The target was methionyl-tRNA formyltransferase from Actinomycetota, or possibly one domain of it, the enzyme that formylates the methionine on initiator tRNA. Its site consisted of largely hydrophobic beta strands with flanking helices and loops.

Target sequence: MALVVTQPDKPSGRNRRLASPPVKAVAQAQNIPVAQPPTLKDEDFRETIIGLDADVGVVFAYGKLIPQWLLDTPKHGIINVHPSLLPRWRGAAPIQRPIMEGDKVTGVTIMQMVMELDAGDILLQQRLSVEPDDTTGTLAQRLADIAAELVVETLDRIEDGTVERVSQDESGVTYARKITDEDAAIVWKRPAQSILDQVRGLNPKPGAHTIARDILLKVWRVSAAPEIENGEPGIIVHIDPNKGPFVATESTPLLLEEVQPANKKKMSGAEFVRGYRLRVGDRLG

Starting minibinder, 66 residues: MKYLFNYIFEKLFAILKKFPNAKIIIFGDLSSKGDNGSSGFPGFDDEEISEEELKELIAEQDEKYK

Modelled complex:
């Protein structure tokens, strides 16, 4: 029938109580067996998987490398849901990097898993537009919706023998490396659009950041302000008491619409200016 | 990110309901803790699901896949 494989229960939150992975709760409520091996090398787990005589494996956002023996065990192997148009954006951040790079189109790829990172044959793909105001959060939701349909259709084609496996075109391969703190640091000497894309791509996590008044400041939303005269990158060139501060970039200023000083709640740019007494001429960064 | 949990829940139910005779292994855990990230989607936040929320999700899926 089915087996759900997930992480062990782990201490969670500030009270350190054991918390189950959400998929475990769903599976148990439906009387679906759950395996929580400490590693995928666990001998009891291996015996369980082999004894299941599985037809296919399906990966939903499973962060561990799957060993070759496991890839080879299901009759039809293991398929993965990857939220990019492979071969573009292999790796850890396939939703964030397209946004940060300014891509206008992304999508979902259902892929045959192999040992090489996201390099398996493509089984099915669907394109999706990246909207100008998408964040990683909003885009991830829309991608998840179409991915649901694609997995079911792929399994239908595997079951009836009509699935086609298409090797990835090596010339199109790019990598979506894990997001680091350096990726999140705003460099104001960049075009406004690049910074805007950085801010959108790192929303809701981890947040693009800068320094203002010697305080770490996360920047959650900005907008282009070509009508405001630019200046030296990183300098506040204008303050509107109702809208907030306008910060110069390499091209046009950006209005800081929503920000979050360290240890504070998110606030509007206008609230930030008032609370921290920002002035025209102050430098960010 | 609450809705990423709904995505996984919906996938689990859709697969199980559509393929009752298939022996399917579902790998679903979404730890964001420092893995290389071949998972694809952003990992779970450290969210827990309440008993009431779980009940609502199951009822929603049962209705959808009657």
């Amino acid at each position: 029938m089915a087996l759900v494989v997930t992480q062990p229960d782990k201490p969670s939150g500030r009270n350190r109580r054991l918390a189950s992975p959400p998929v475990k709760a769903v599976a148990q409520a439906q009387n679906i067996p759950v395996a929580q091996p400490p590693t995928l090398k666990d001998e009891d787990f291996r015996e369980t998987i082999i004894g299941l005589d599985a037809d296919v494996g399906v990966v939903f956002a499973y962060g561990k490398l799957i060993p070759q023996w496991l890839l080879d065990t299901p009759k039809h192997g293991i398929i993965n849901v990857h939220p990019s148009l492979l071969p573009r954006w292999r790796g850890a951040a396939p939703i964030q990097r397209p946004i940060m790079e300014g891509d206008k189109v992304t999508g979902v790829t259902i892929m045959q898993m192999v040992m090489e990172l996201d390099a398996g044959d493509i089984l099915l793909q669907q394109r999706l537009s990246v909207e100008p105001d998408d964040t990683t959060g909003t885009l991830a939701q829309r991608l998840a919706d179409i991915a649901a349909e694609l997995v079911v259709e792929t399994l239908d084609r595997i079951e009836d023998g009509t699935v086609e496996r298409v090797s990835q075109d090596e010339s199109g391969v790019t990598y979506a490396r894990k997001i680091t703190d350096e990726d999140a640091a705003i460099v104001w000497k960049r075009p406004a659009q690049s910074i805007l894309d950085q801010v959108r791509g790192l929303n809701p996590k981890p947040g693009a950041h800068t320094i203002a008044r010697d305080i770490l400041l996360k920047v959650w939303r900005v907008s282009a302000a070509p009508e405001i005269e630019n200046g030296e990158p990183g300098i506040i060139v204008h303050i509107d008491p109702n809208k907030g501060p306008f910060v110069a970039t390499e091209s046009t200023p950006l209005l800081l619409e929503e920000v979050q000083p360290a240890n504070k709640k998110k606030m509007s740019g206008a609230e930030f200016v008032r609370g921290y007494r920002l002035r025209v001429g102050d430098r960010l960064g | 990110m609450k809705y990423l949990f709904n995505y996984i829940f919906e996938k689990l139910f859709a697969i199980l309901k559509k393929f009752p005779n298939a022996k399917i292994i579902i790998f679903g855990d979404l730890s964001s803790k420092g893995d290389n990230g071949s998972s694809g989607f952003p990992g779970f936040d450290d969210e827990e699901i309440s008993e009431e929320e779980l009940k609502e999700l199951i009822a929603e899926q049962d209705e959808k896949y009657k």

The binder met the site with its first helix, a strand paired between two target strands, a long loop and part of a second helix. All structures and outcomes were computed rather than measured, with each variant ranked by scoring the interface of its predicted complex.

Design 1 applied Phe5Leu/Phe9Gly to the first helix of the starting binder, which served as the initial reference. Phe5 had no steady target contact, and Phe9 only grazed target Val26. Predicted affinity was essentially unchanged, so the reference stayed. Leu5 rested against target Pro22, while Gly9 remained marginal to Val26. The two rings probably contributed little in this pose.

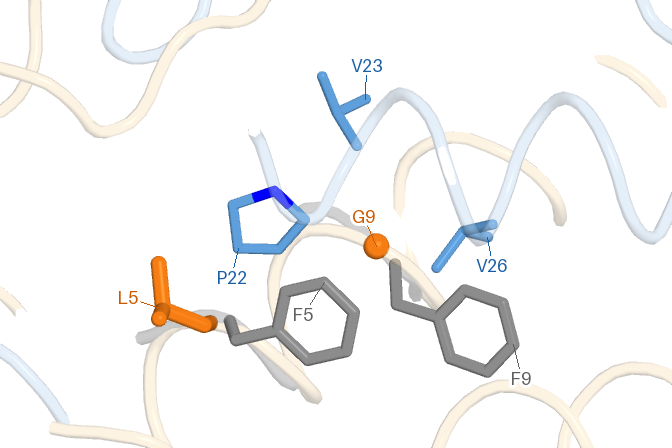
Phe5Leu/Phe9Gly near target Pro22, Val23 and Val26, with old side chains gray, new ones orange and target residues blue. The close-ups each come from a single predicted structure, whose polar contacts are dashed; the text goes by what most predictions agree on, which may be fewer bonds.

Design 2 changed the long loop with Phe41Trp/Gly43Asp. Phe41 sat among target Val81, Pro83, Ile95, Leu143, Ala144 and Ala147, and Gly43 had no lasting partner. Predicted affinity increased, and this became the reference. Trp41 occupied the same pocket, also reached target Phe60 and Ala61, and hydrogen-bonded to the Val81 backbone, while the backbone of Asp43 bonded to target Lys205. An indole offers more surface than a phenyl ring and adds an NH donor, which plausibly suited the pocket. The pose also shifted, however, and neither mutation was tested alone.

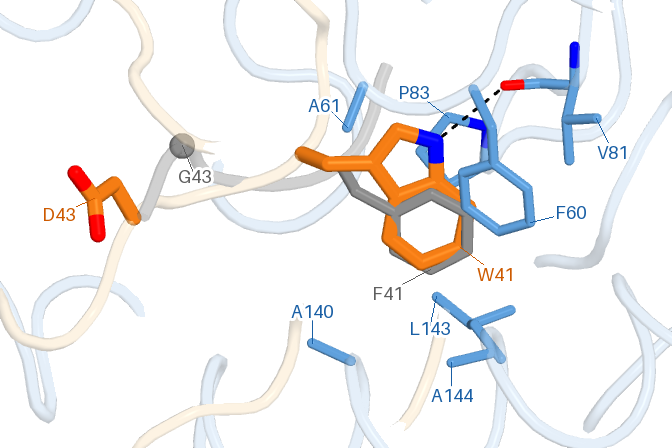
Phe41Trp/Gly43Asp with target Phe60, Ala61, Val81, Pro83 and Leu143.

Design 3 carried Gly40Leu/Tyr65Asp. Gly40, in the loop, lightly touched target Pro83, Gly91, Ala92, Pro94 and Ile95; Tyr65, in the second helix, made no steady contact. The pair was predicted to be harmful and was dropped. Leu40 pressed against target His82 and Pro83, and Asp65 stayed unengaged. Binder Ser38 lost its hydrogen bond to target Ala92, and Ser39 left target Ala61 and Tyr62, suggesting that the added bulk displaced the loop.

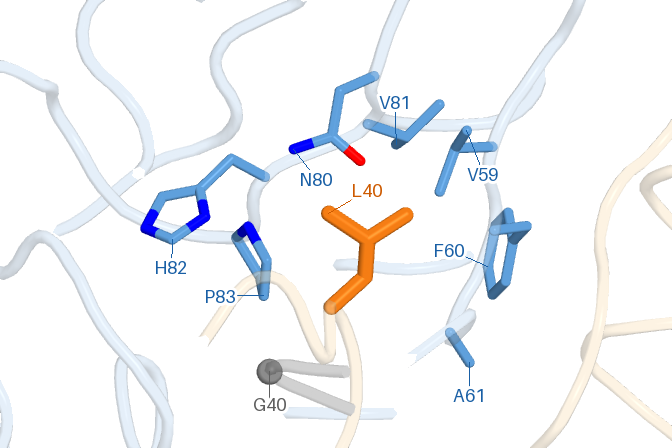
Gly40Leu with target Ala61, Val81, His82 and Pro83.

In design 4, Lys18Leu/Lys64Arg altered both helices. Lys18 lay against target Val152, whereas Lys64 had no regular partner. The predicted effect was neutral, leaving the reference in place. Neither new side chain held a target contact, so the packing of Lys18 appeared dispensable.

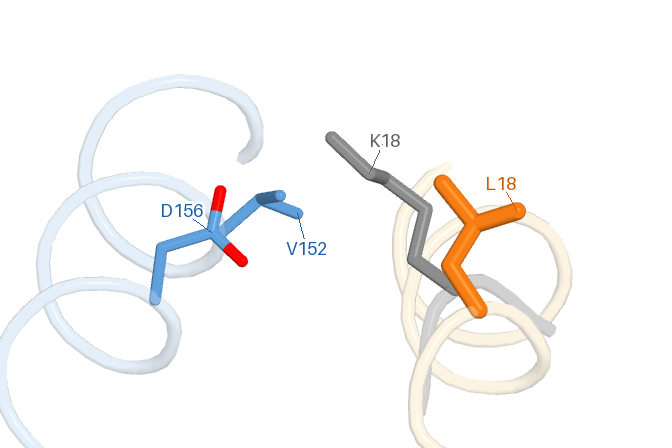
Lys18Leu beside target Val152 and Asp156.

Design 5 combined Phe9Tyr/Leu30Gly. In the reference, Phe9 touched target Val23, and Leu30, just beyond the strand, touched target Pro22. The variant was superior by the score, and both mutations were carried forward. Tyr9 contacted target Pro22, Val23, Val26 and Phe60 and hydrogen-bonded to the backbones of Phe60 and Ala61, while Gly30 only brushed the target. The hydroxyl may have anchored the ring, and glycine may have made room nearby, but their contributions were not separated.

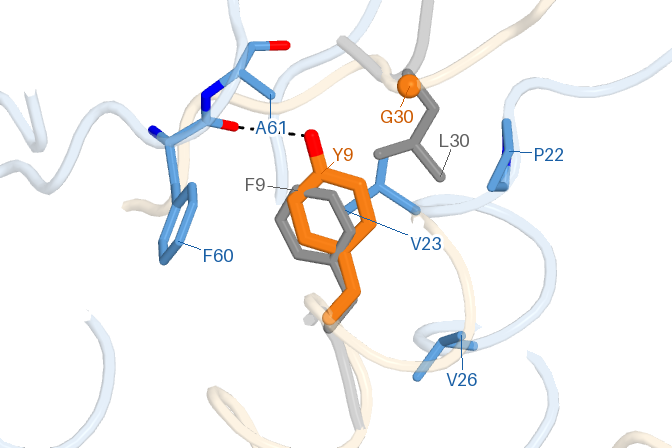
Phe9Tyr/Leu30Gly with target Pro22, Val23, Val26, Phe60 and Ala61.

Design 6 placed Glu10Ala/Ile15Leu in the first helix. Glu10 lay on target Val26 and hydrogen-bonded to Gln30, and Ile15 met target Ala148 and Val152. Predicted affinity increased greatly, making this the reference. Ala10 hardly reached Val26, while Leu15 kept both partners and added target Glu149. Elsewhere, binder Leu12, Asp29 and Ile58 gained contacts with target Ala148, Gly63 and Val26, respectively, although Tyr9 lost its Phe60 packing and Ala61 bond. Alanine and leucine both favor helices and may have seated this one better; the contacts alone did not explain so large an effect.

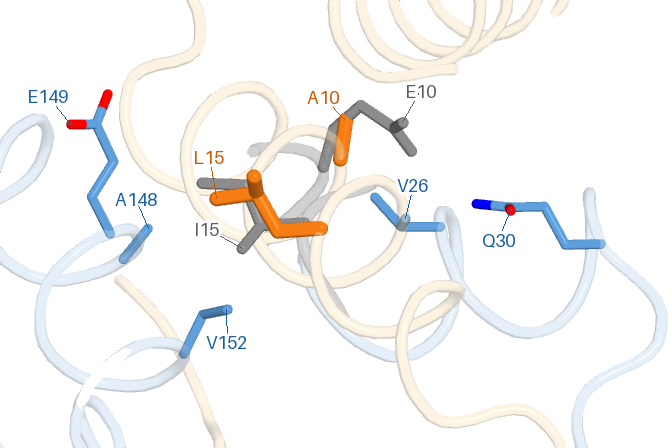
Glu10Ala/Ile15Leu with target Val26, Gln30, Ala148, Glu149 and Val152.

Design 7 introduced Ser32Leu/Phe44Ser into the loop. Ser32 had no stable contact, while Phe44 covered target Gly137, Ala140 and Pro204. The mutations were predicted to be harmless but were not kept. Neither new residue engaged the target, and binder Asp43 gained packing against target Lys205. The patch under Phe44 therefore seemed secondary, or its loss was compensated.

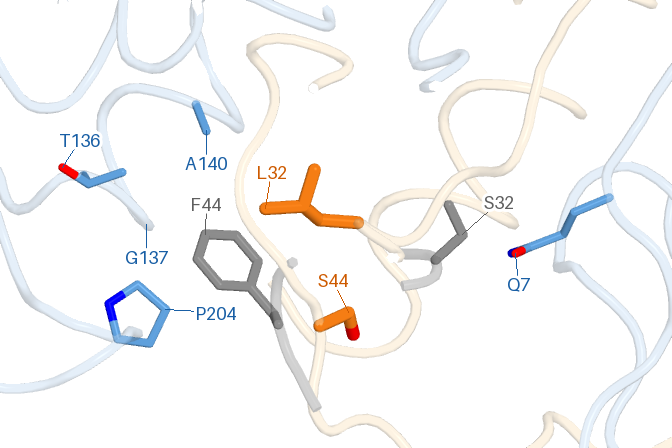
Ser32Leu/Phe44Ser with target Gln7, Gly137, Ala140 and Pro204.

Design 8 tested Tyr9Arg/Gly40Tyr. Tyr9 rested on target Pro22, Val23 and Val26 and bonded to the Phe60 backbone, and Gly40 skimmed the region around target Pro83 and Ala92. This design was predicted to bind more weakly and was set aside. Arg9 kept the packing but not the hydrogen bond. Tyr40 contacted target His82, Pro83, Gly91, Ala92 and Pro94 and bonded to Asp118, while binder Met1 and Phe5 lost contacts. A charge in nonpolar surroundings, or the loss of a flexible glycine, may have outweighed the new interactions.

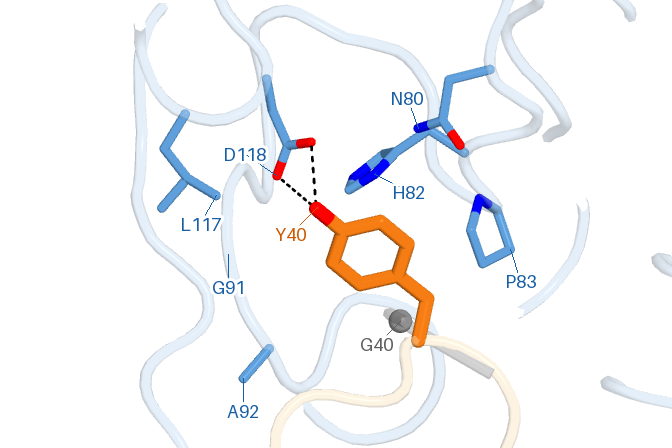
Gly40Tyr with target His82, Pro83, Gly91, Ala92 and Asp118.

For design 9, the mutations were Ile8Val/Ile24Phe. Helical Ile8 touched target Phe60 and Ala144; Ile24, in the strand, touched target Val56 and paired with the Leu3 backbone. The result was comparable by the score, and the reference held. Both replacements retained those contacts, and Phe24 added target Leu155 and a backbone bond to Ala2. Both positions apparently tolerated hydrophobic side chains of different sizes.

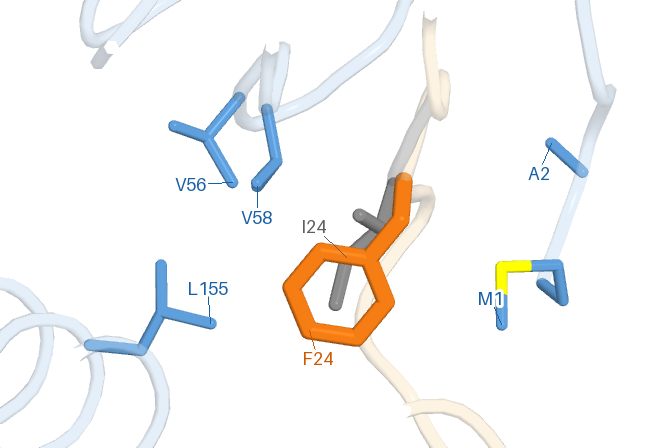
Ile24Phe with target Ala2, Val56, Val58 and Leu155.

Design 10 made the changes Ala22Met/Ile25Met. Ala22, just before the strand, grazed target Met1 and Asp55. Ile25 nestled against target Ile49, Leu52 and Ala54, with backbone bonds to Val56 and Val58. Predicted affinity hardly moved, and neither mutation was retained. Met22 reached target Val56 and Glu159, and Met25 added target Pro74 with the strand pairing intact. Contacts lost at binder Asp29 and Gly30 may have offset these additions.

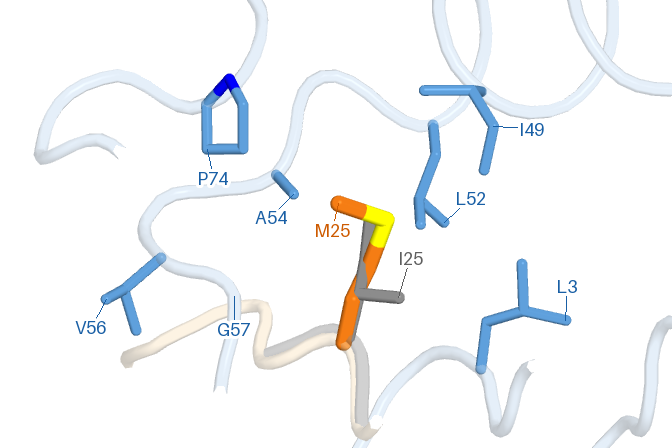
Ile25Met with target Ile49, Leu52, Ala54 and Pro74.

Design 11 put Tyr9Val/Leu15Asn into the first helix. Tyr9 linked target Pro22, Val23 and Val26 with the Phe60 backbone, and Leu15 lay along target Ala148, Glu149 and Val152. The predicted effect was negative, so the reference remained. Val9 kept only target Val23 and Val26, Asn15 kept only Val152, and binder Lys18 lost a salt bridge to target Asp156. Reduced hydrophobic coverage was a likely cause, and neither replacement is a strong helix former.

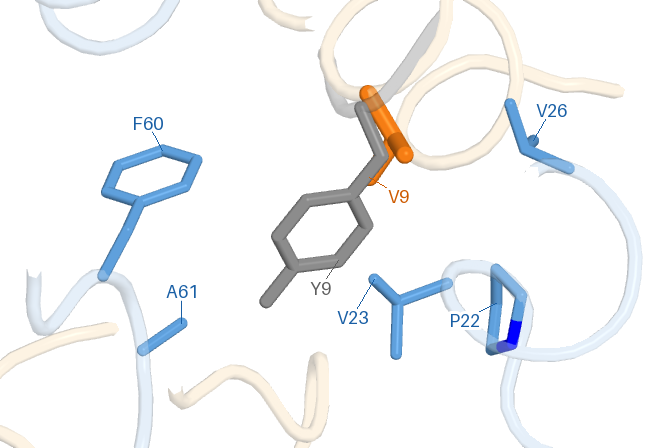
Tyr9Val with target Pro22, Val23, Val26 and Phe60.

Design 12 flanked the strand with Ala22Ser/Asp29Ser. Ala22 scarcely met target Met1 and Asp55, whereas Asp29 hydrogen-bonded to target Thr6, Gln7, Ala61 and Gly63 and leaned on Gln7 and Tyr62. Binding was predicted to be about as tight as before, and the reference was kept. Ser22 stayed peripheral, and Ser29 made only backbone bonds, to target Val23 and Ala61. The aspartate's polar network may have been worth little more than the water it displaced.

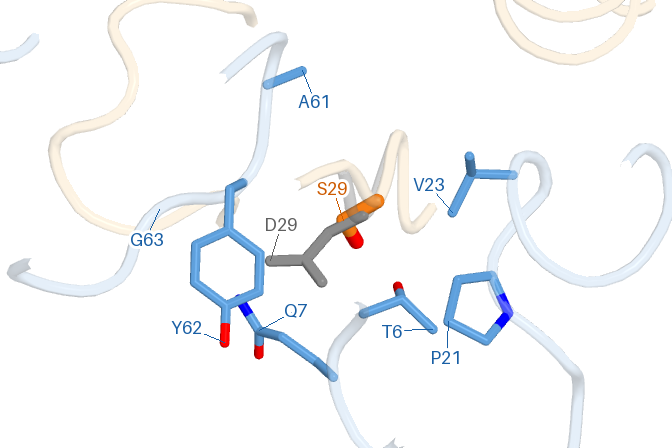
Asp29Ser with target Thr6, Gln7, Val23, Ala61, Tyr62 and Gly63.

Design 13 brought Asn6Arg/Phe13Lys to the first helix. Asn6 touched target Pro22 and bonded to its backbone, and Phe13 sat among target Val4, Val23, Val26, Ala27 and Ile32. Predicted affinity decreased sharply, and the pair was discarded. Arg6 and Lys13 merely brushed target Gln141 and Gln30, respectively, and contacts at the binder's N-terminus rearranged. Lysine was probably a poor substitute for a ring in that hydrophobic cluster, though losing Asn6 could also have contributed.

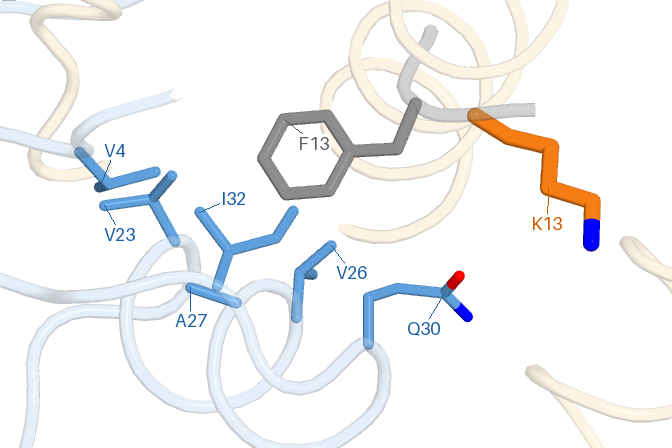
Phe13Lys with target Val4, Val23, Val26, Ala27, Gln30 and Ile32.

Design 14 examined Ile26Leu/Asp29Tyr. Ile26 contacted target Val58 and paired with the Leu3 and Val5 backbones, and Asp29 held its network around target Gln7 and Tyr62. The predicted effect was negligible, and the reference stood. Leu26 preserved its contacts and added target Met1. Tyr29 lay against target Pro22 and Ala61 and bonded through its backbone to Thr6 and Ala61. Main-chain bonding seemed to matter more here than side-chain identity.

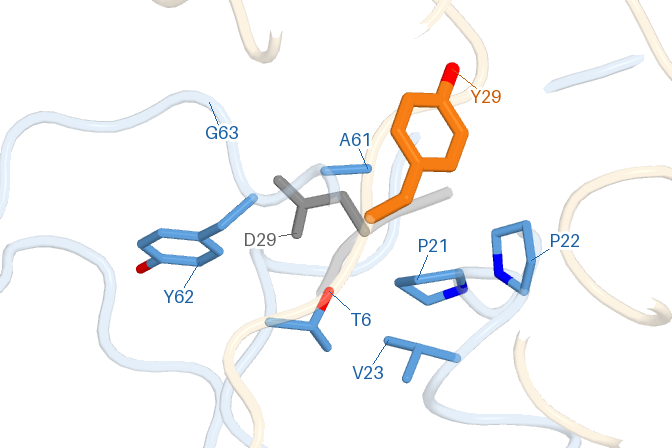
Asp29Tyr with target Thr6, Pro22, Ala61 and Tyr62.

Design 6 was the best overall. It carried Phe9Tyr/Glu10Ala/Ile15Leu/Leu30Gly/Phe41Trp/Gly43Asp, was far superior to the start by the score, and had a confidently predicted interface.

Its sequence: MKYLFNYIYAKLFALLKKFPNAKIIIFGDGSSKGDNGSSGWPDFDDEEISEEELKELIAEQDEKYK

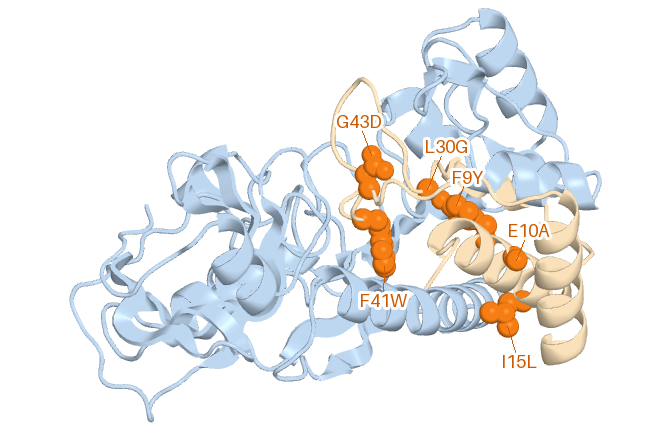
The whole final complex, with the target pale blue, the binder pale orange and side chains that differ from the start as orange spheres.

Overall, the predictions favored a binder whose strand, at positions 23 to 28, paired with the target backbone and presented hydrophobic side chains at 24 to 27, with some latitude in shape at 24 to 26. In the first helix, they favored Tyr9 for combining packing with a backbone hydrogen bond, Phe13 in the cluster around target Val23, and Leu15 against target Ala148 and Val152, accompanied by Asn6 and Ala10. In the loop, they favored Trp41 in the pocket by target Val81, together with Asp43 and glycines at 30 and 40. Because mutations came in pairs, each single-position preference remained an inference.

Binder positions 18, 22, 29 and 44 accepted the substitutions tried with little predicted effect. The changes to avoid, on these predictions, were bulk at 40, arginine or valine in place of Tyr9, a short polar residue at 15 and, above all, positive charges at 6 and 13 together.